# A nanobody against ribosomal protein uL22c

The starting design was a 118-residue nanobody (VHH) modelled against the large ribosomal subunit protein uL22c of Welwitschia mirabilis. Every structure and outcome here comes from computation, and none has been checked by experiment. Residues are numbered sequentially along each chain, not by an antibody scheme.

Target: MKTSTNKPNEEVRAFAKNIRMSAHKVRRVMDQIRGRPYAQAYILLKFLPYKACYPIFQLLNSAAANAKNNMSFKKELFVSRAEVNEATSSKRFHFRAKGRSFCIRKQTCHITIVLKQLPEQ

Starting design: QVQLQESGGGLVQAGGSLRLSCAASGYTFGSRAMGWYRQAPGKEREFVAAIEKGGTSVYADSVKGRFTISRDNAKNTVYLQMNSLKPEDTAVYYCAADLGGDFGFQYWGQGTQVTVSS

The nanobody sat against a largely helical patch around the target's Phe47, which was surrounded by binder residues Ala33, Tyr37, Ala50, Asp98, Phe105 and the binder's own Phe47. CDR2 lay along the target's Gln40 and Ile43. In CDR3, Asp98 formed a salt bridge with the target's Lys46, and Phe103 reached across to its Cys53, Tyr54 and Phe57. The binder's Arg32 placed a like charge near that lysine, while framework Glu44 paired with the target's Arg28.

Each variant was built on the current lead and compared with it, beginning with this design.

## Around the target's Phe47

The variant with leucine in place of Phe105 was predicted to preserve affinity. The CDR3 phenylalanine had rested against the target's Phe47 and Pro49, and leucine kept only the Phe47 contact. An aromatic ring appeared unnecessary here, and the lead was unchanged.

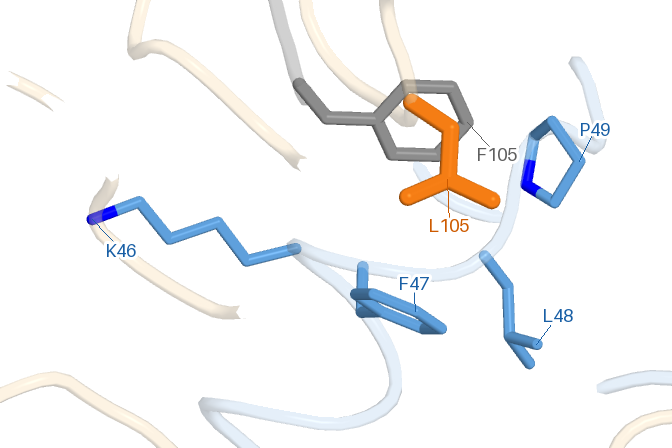
Leucine in place of Phe105 near the target's Phe47 and Pro49, with the old side chain gray, the new one orange and target residues blue. Throughout, dashed lines are the polar contacts of just the one model drawn; the text goes by what most predictions agree on, which may be fewer bonds.

With leucine in place of Ala50, predicted affinity stayed about the same. Alanine in this CDR2 position touched the target's Phe47, and the longer leucine also reached Ile43. There was evidently room for it, but the extra hydrophobic contact brought no clear gain and the swap was not kept.

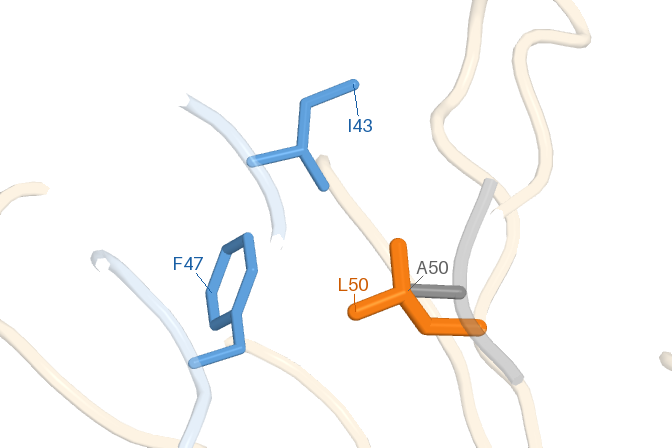
Leucine in place of Ala50, with the target's Ile43 and Phe47.

## The far end of CDR2

Lysine in place of Tyr59 was modelled as neutral for binding. The tyrosine's backbone had hydrogen-bonded to the target's Arg36, which lysine only grazed. The contact between the two chains' Phe47 residues also disappeared. Neither loss seemed costly, and the lead stayed.

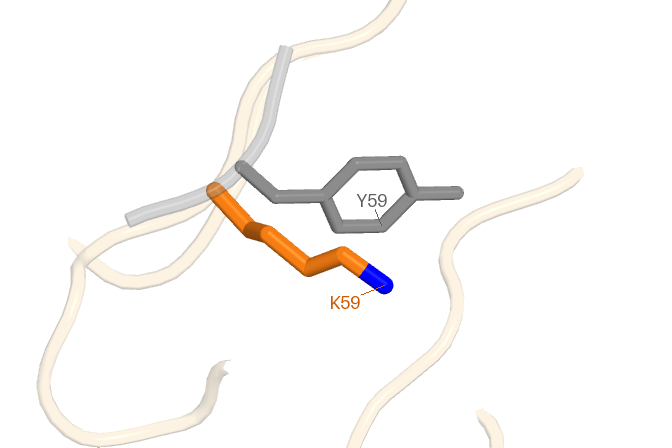
Lysine in place of Tyr59, with no target residue near enough to draw.

If tested, aspartate in place of Val58 would be expected to fall far behind the current lead. Valine had nestled against the target's Gln40 and Ile43, whereas the variant could not be placed reliably. Pressing a carboxylate against a partly nonpolar helix face probably cost too much in lost hydration. Val58 was retained.

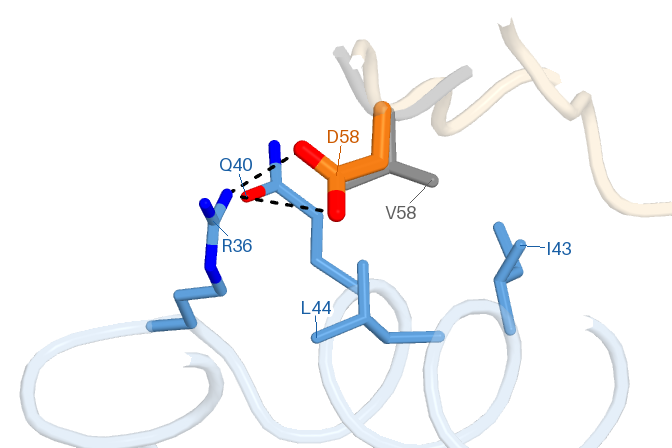
Aspartate in place of Val58, with the target's Arg36, Gln40, Ile43 and Leu44.

## CDR3 beside the target's Lys46

Asparagine in place of Gly104 seemed binding-neutral in the model. Glycine had brushed the target's Lys46, and asparagine made no lasting contact. Elsewhere, the binder's Gln106 gained a hydrogen bond to the Lys46 backbone, its Arg32 no longer sat near that lysine, and its Phe105 left the target's Phe47. These shifts may have cancelled out, and the swap was set aside.

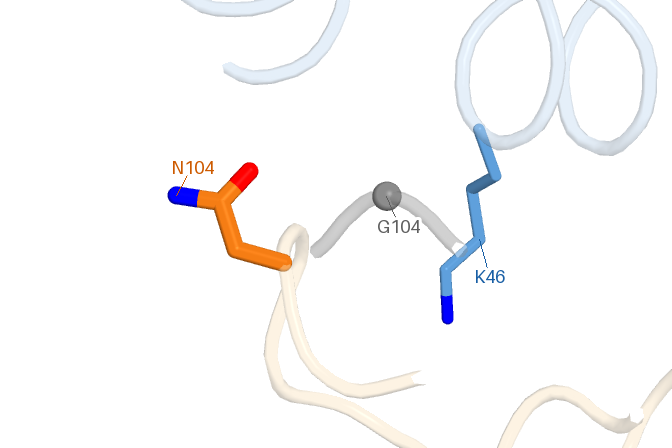
Asparagine in place of Gly104, with the target's Lys46.

Histidine in place of Phe103 was computed to leave affinity essentially intact. Phenylalanine had spanned the target's Leu45, Lys46, Cys53, Tyr54 and Phe57, while histidine merely skimmed Lys46. The backbone of the binder's Gly101 picked up a hydrogen bond to that lysine. Despite the lost packing the variant held level, and the lead was unchanged.

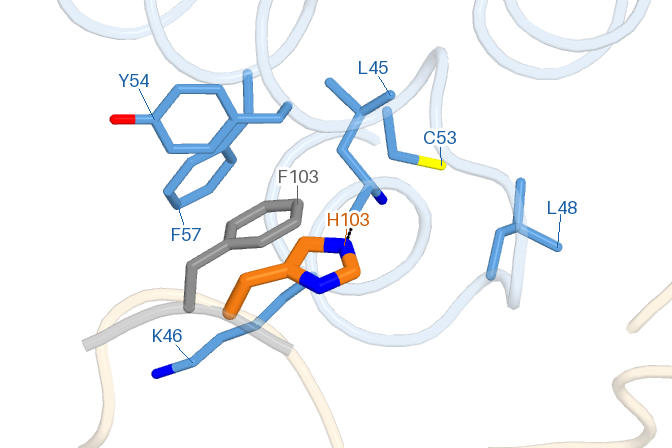
Histidine in place of Phe103, with target residues including Lys46, Cys53, Tyr54 and Phe57.

For lysine in place of Phe103, predicted affinity again hardly moved. The same packing was lost, leaving a faint contact with the target's Lys46, this time without a new hydrogen bond. Together, these variants suggested that the ring contributed less than its broad footprint implied. Phe103 remained in the lead.

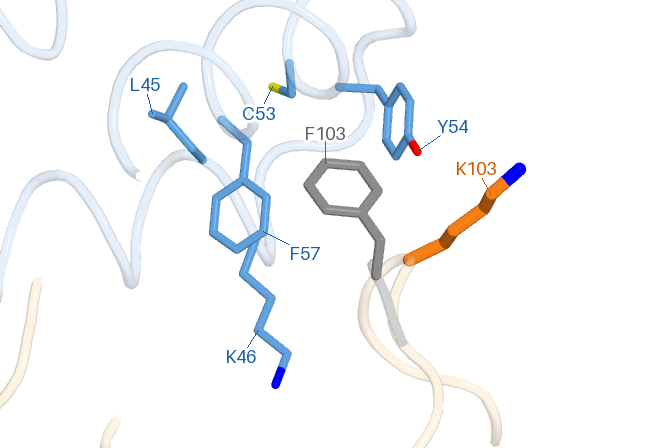
Lysine in place of Phe103, with the target's Leu45, Lys46, Cys53, Tyr54 and Phe57.

## The end of CDR1 and neighbouring loops

Valine in place of Gly35 was neutral for predicted binding. Glycine had only just reached the target's Phe47, and valine packed against it. The binder's Gln106 replaced Phe105 on that ring, and its Arg32 no longer lay close to the target's Lys46. A compact hydrophobic group apparently fitted without adding much, so glycine stayed.

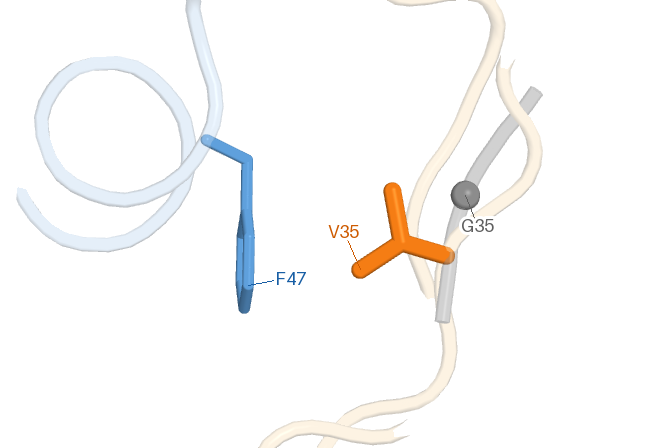
Valine in place of Gly35, with the target's Phe47.

Arginine in place of Met34 would be expected to test level with the current lead. Both side chains made only marginal contact with the target's Phe47. This position usually points into a nanobody's core, so the result says little about whether the fold would tolerate a charge. The swap was not adopted.

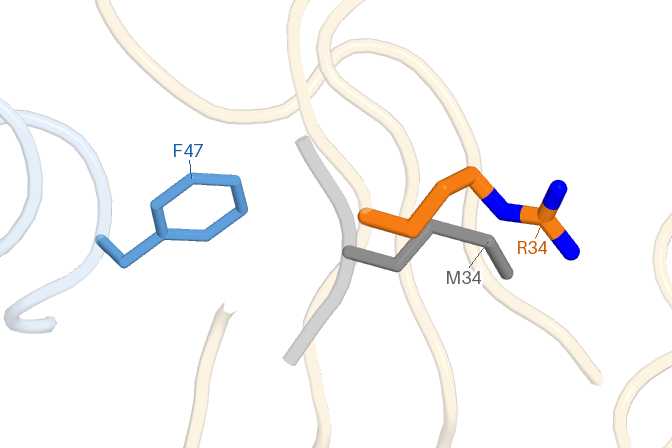
Arginine in place of Met34, with the target's Phe47.

Aspartate in place of Gly35 seemed to hurt binding badly in the model. Where glycine had lightly touched the target's Phe47, the variant yielded no dependable pose. Since valine had fitted, size alone was an unlikely cause, and a charge buried beside the aromatic ring was more plausible. The lead stood.

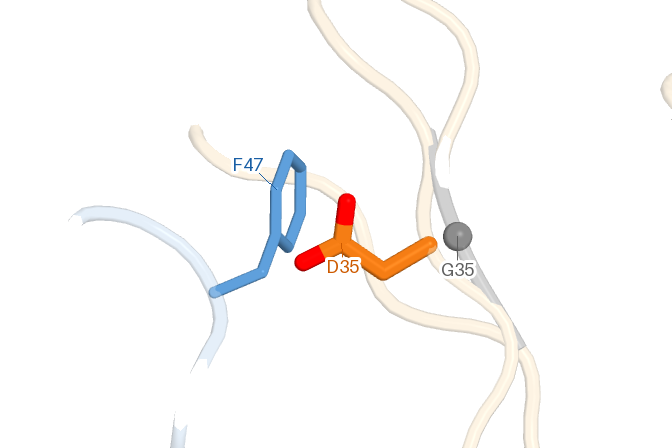
Aspartate in place of Gly35, laid onto the earlier design's pose, with the target's Phe47.

The variant with threonine in place of Ser57 was rated affinity-preserving by the prediction. Either CDR2 residue just brushed the target's Gln40, so the added methyl group had little to engage. The binder's Arg32 lost its proximity to the target's Lys46 without evident benefit, and serine was kept.

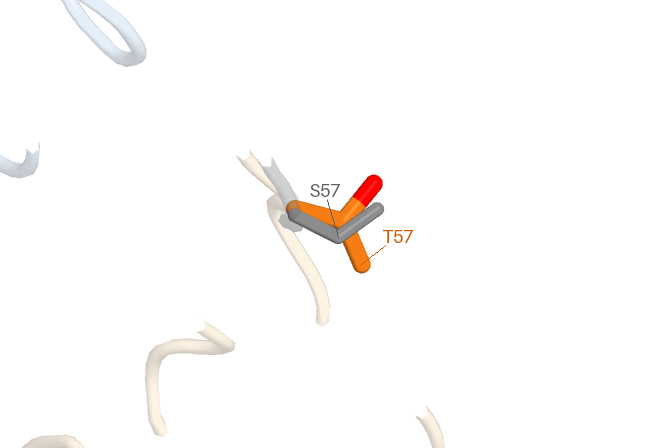
Threonine in place of Ser57, with no target residue close enough to show.

With serine in place of Gly35, predicted affinity went down. Glycine's light contact with the target's Phe47 again gave way to an uncertain pose. Even a small hydroxyl group seemed unwelcome, perhaps because it lacked a hydrogen-bonding partner beside the ring. The swap was dropped.

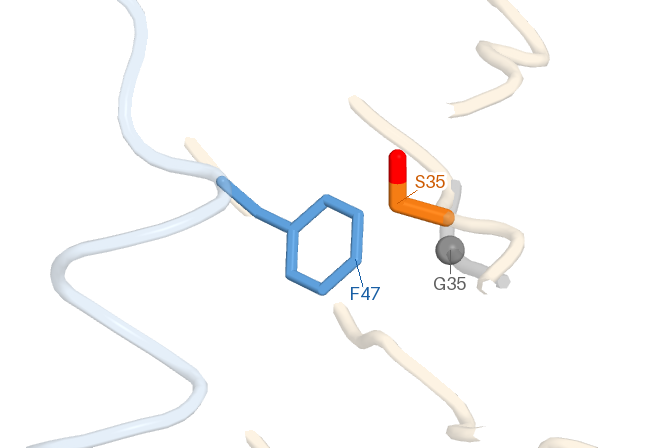
Serine in place of Gly35, with the target's Phe47.

## The edges of the interface

Tryptophan in place of Tyr59 was computed to be neutral for binding. As with lysine, the backbone hydrogen bond to the target's Arg36 faded to a glancing contact. Side-chain identity appeared to matter little here, and the lead kept its tyrosine.

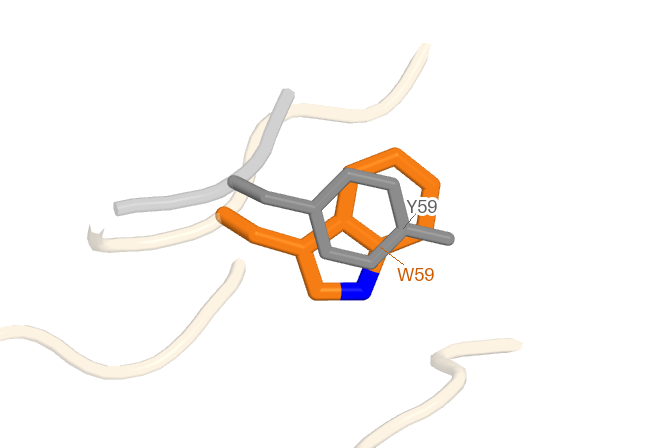
Tryptophan in place of Tyr59, with no target residue within drawing distance.

In a test, threonine in place of Phe105 should come out even with the current lead, according to the model. Phenylalanine's packing on the target's Phe47 and Pro49 vanished, and threonine found no stable contact. Like leucine, it suggested that this position carried little of the interface. The lead did not change.

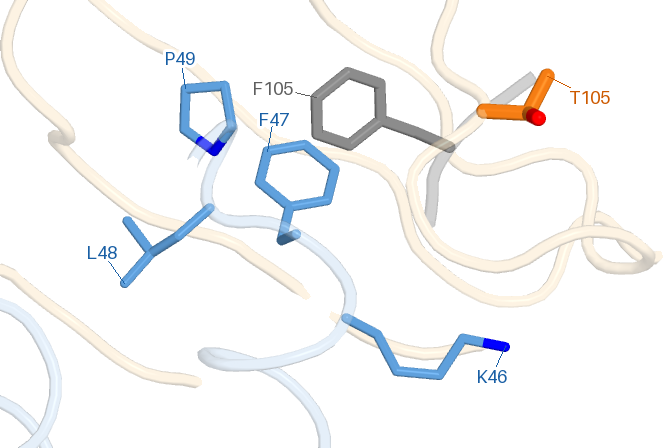
Threonine in place of Phe105, with the target's Lys46, Phe47, Leu48 and Pro49.

## CDR1 and CDR2 facing the target's Ile43 and Phe47

Aspartate in place of Ala33 seemed to help predicted binding. Alanine had touched only the target's Phe47. Aspartate kept that contact, added Ile43 and formed a salt bridge with Lys46. The binder's Gln106 also displaced Phe105 at the target's Phe47 and hydrogen-bonded to the Lys46 backbone, while its Arg32 was no longer near that lysine. Similar rearrangements had appeared in neutral variants, making the salt bridge the likeliest source of the gain. This variant became the current lead.

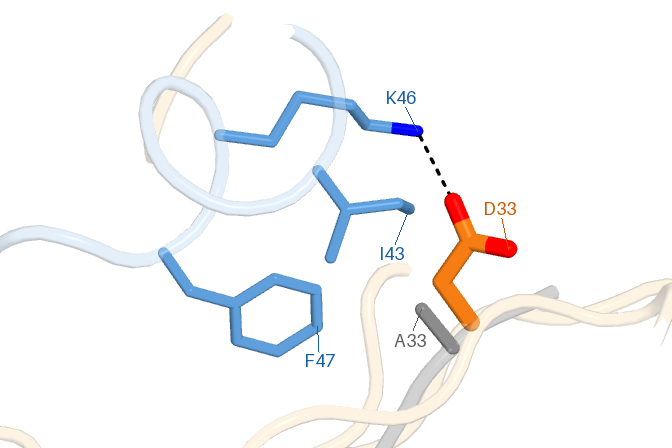
Aspartate in place of Ala33, with the target's Ile43, Lys46 and Phe47.

The variant with serine in place of Glu52 was predicted to enhance affinity greatly. Both CDR2 residues lay against the target's Ile43, so the contacts did not explain the gain. Removing a carboxylate from beside a hydrophobic side chain may have helped, as may easing repulsion with the binder's new Asp33. The current lead now carried both Asp33 and Ser52.

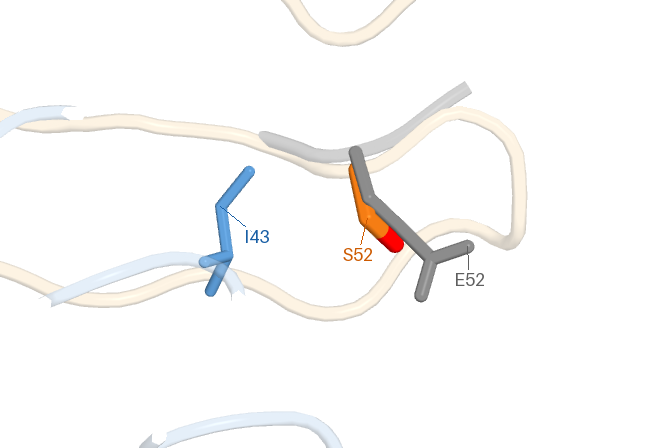
Serine in place of Glu52, with the target's Ile43.

With proline in place of Gly35, predicted affinity fell. Proline packed against the target's Phe47 where glycine had hardly reached it, but the binder's Tyr37 lost its packing on that ring. Although nonpolar like valine, proline restricts the backbone and lacks an amide hydrogen, which may have disturbed this strand. It was not carried forward.

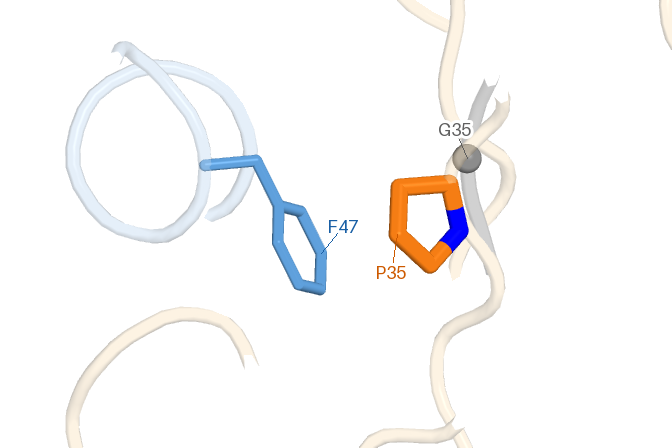
Proline in place of Gly35, with the target's Phe47.

Glycine in place of Asp33 was strongly unfavorable for modelled binding. The salt bridge to the target's Lys46 disappeared, and packing against Ile43 and Phe47 dwindled to a touch. This supported a direct role for the aspartate, although glycine's flexibility may also have contributed. Asp33 stayed.

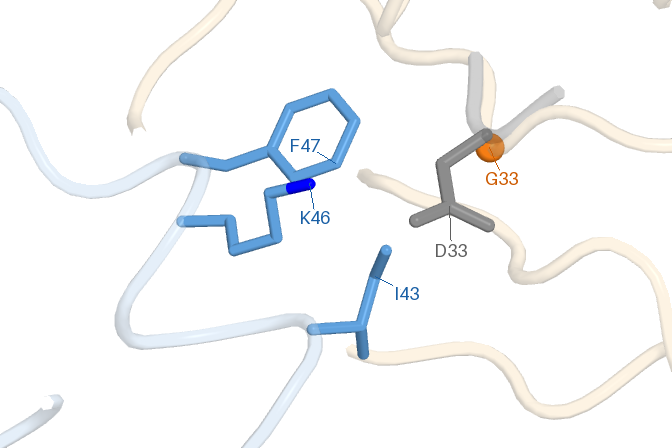
Glycine in place of Asp33, with the target's Ile43, Lys46 and Phe47.

If tested, asparagine in place of Gly35 would be expected to trail the current lead by a wide margin. It pressed on the target's Phe47 more than glycine had, and the binder's Tyr37 again lost its packing there. As with aspartate and serine, a polar group seemed poorly suited to this spot. Glycine was retained.

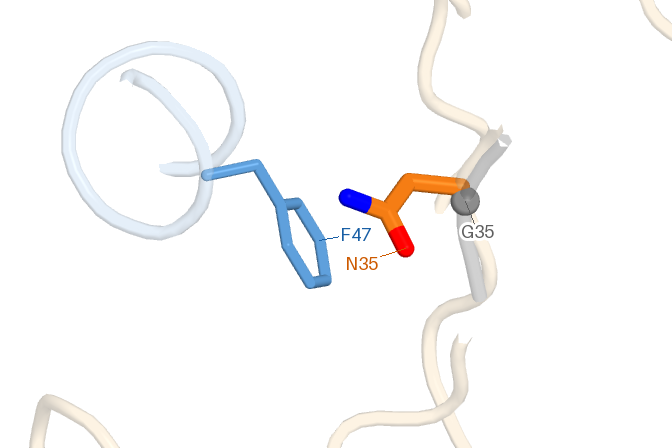
Asparagine in place of Gly35, with the target's Phe47.

## The resulting complex

The best design overall carried aspartate in place of Ala33 and serine in place of Glu52. It was predicted to bind far better than the start, with moderate confidence in the modelled interface.

Final design: QVQLQESGGGLVQAGGSLRLSCAASGYTFGSRDMGWYRQAPGKEREFVAAISKGGTSVYADSVKGRFTISRDNAKNTVYLQMNSLKPEDTAVYYCAADLGGDFGFQYWGQGTQVTVSS

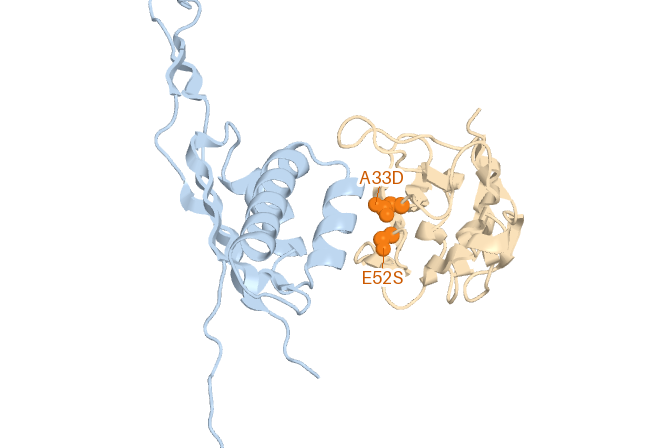
The whole final complex, with the target pale blue, the binder pale orange and the side chains that differ from the start as orange spheres.

## What the target wants from a binder

The predictions favored covering the target's Ile43 and Phe47 while pairing its Lys46 with acidic side chains. On the binder, that meant aspartate at 33, small uncharged serine at 52, hydrophobic valine at 58, and glycine at 35, where valine was also tolerated. The binder's Tyr37, Phe47 and Asp98 held central contacts in the final model but were never swapped, so their importance was only inferred.

Binder positions 50, 57, 59 and 103 to 105 accepted the swaps tried with little predicted effect, even when extensive packing was lost. The models argued against polar residues or proline at 35, glycine at 33, and acidic residues at 52 or 58. Negative charge was favored where it could reach the target's Lys46 and disfavored where it faced mainly nonpolar surface.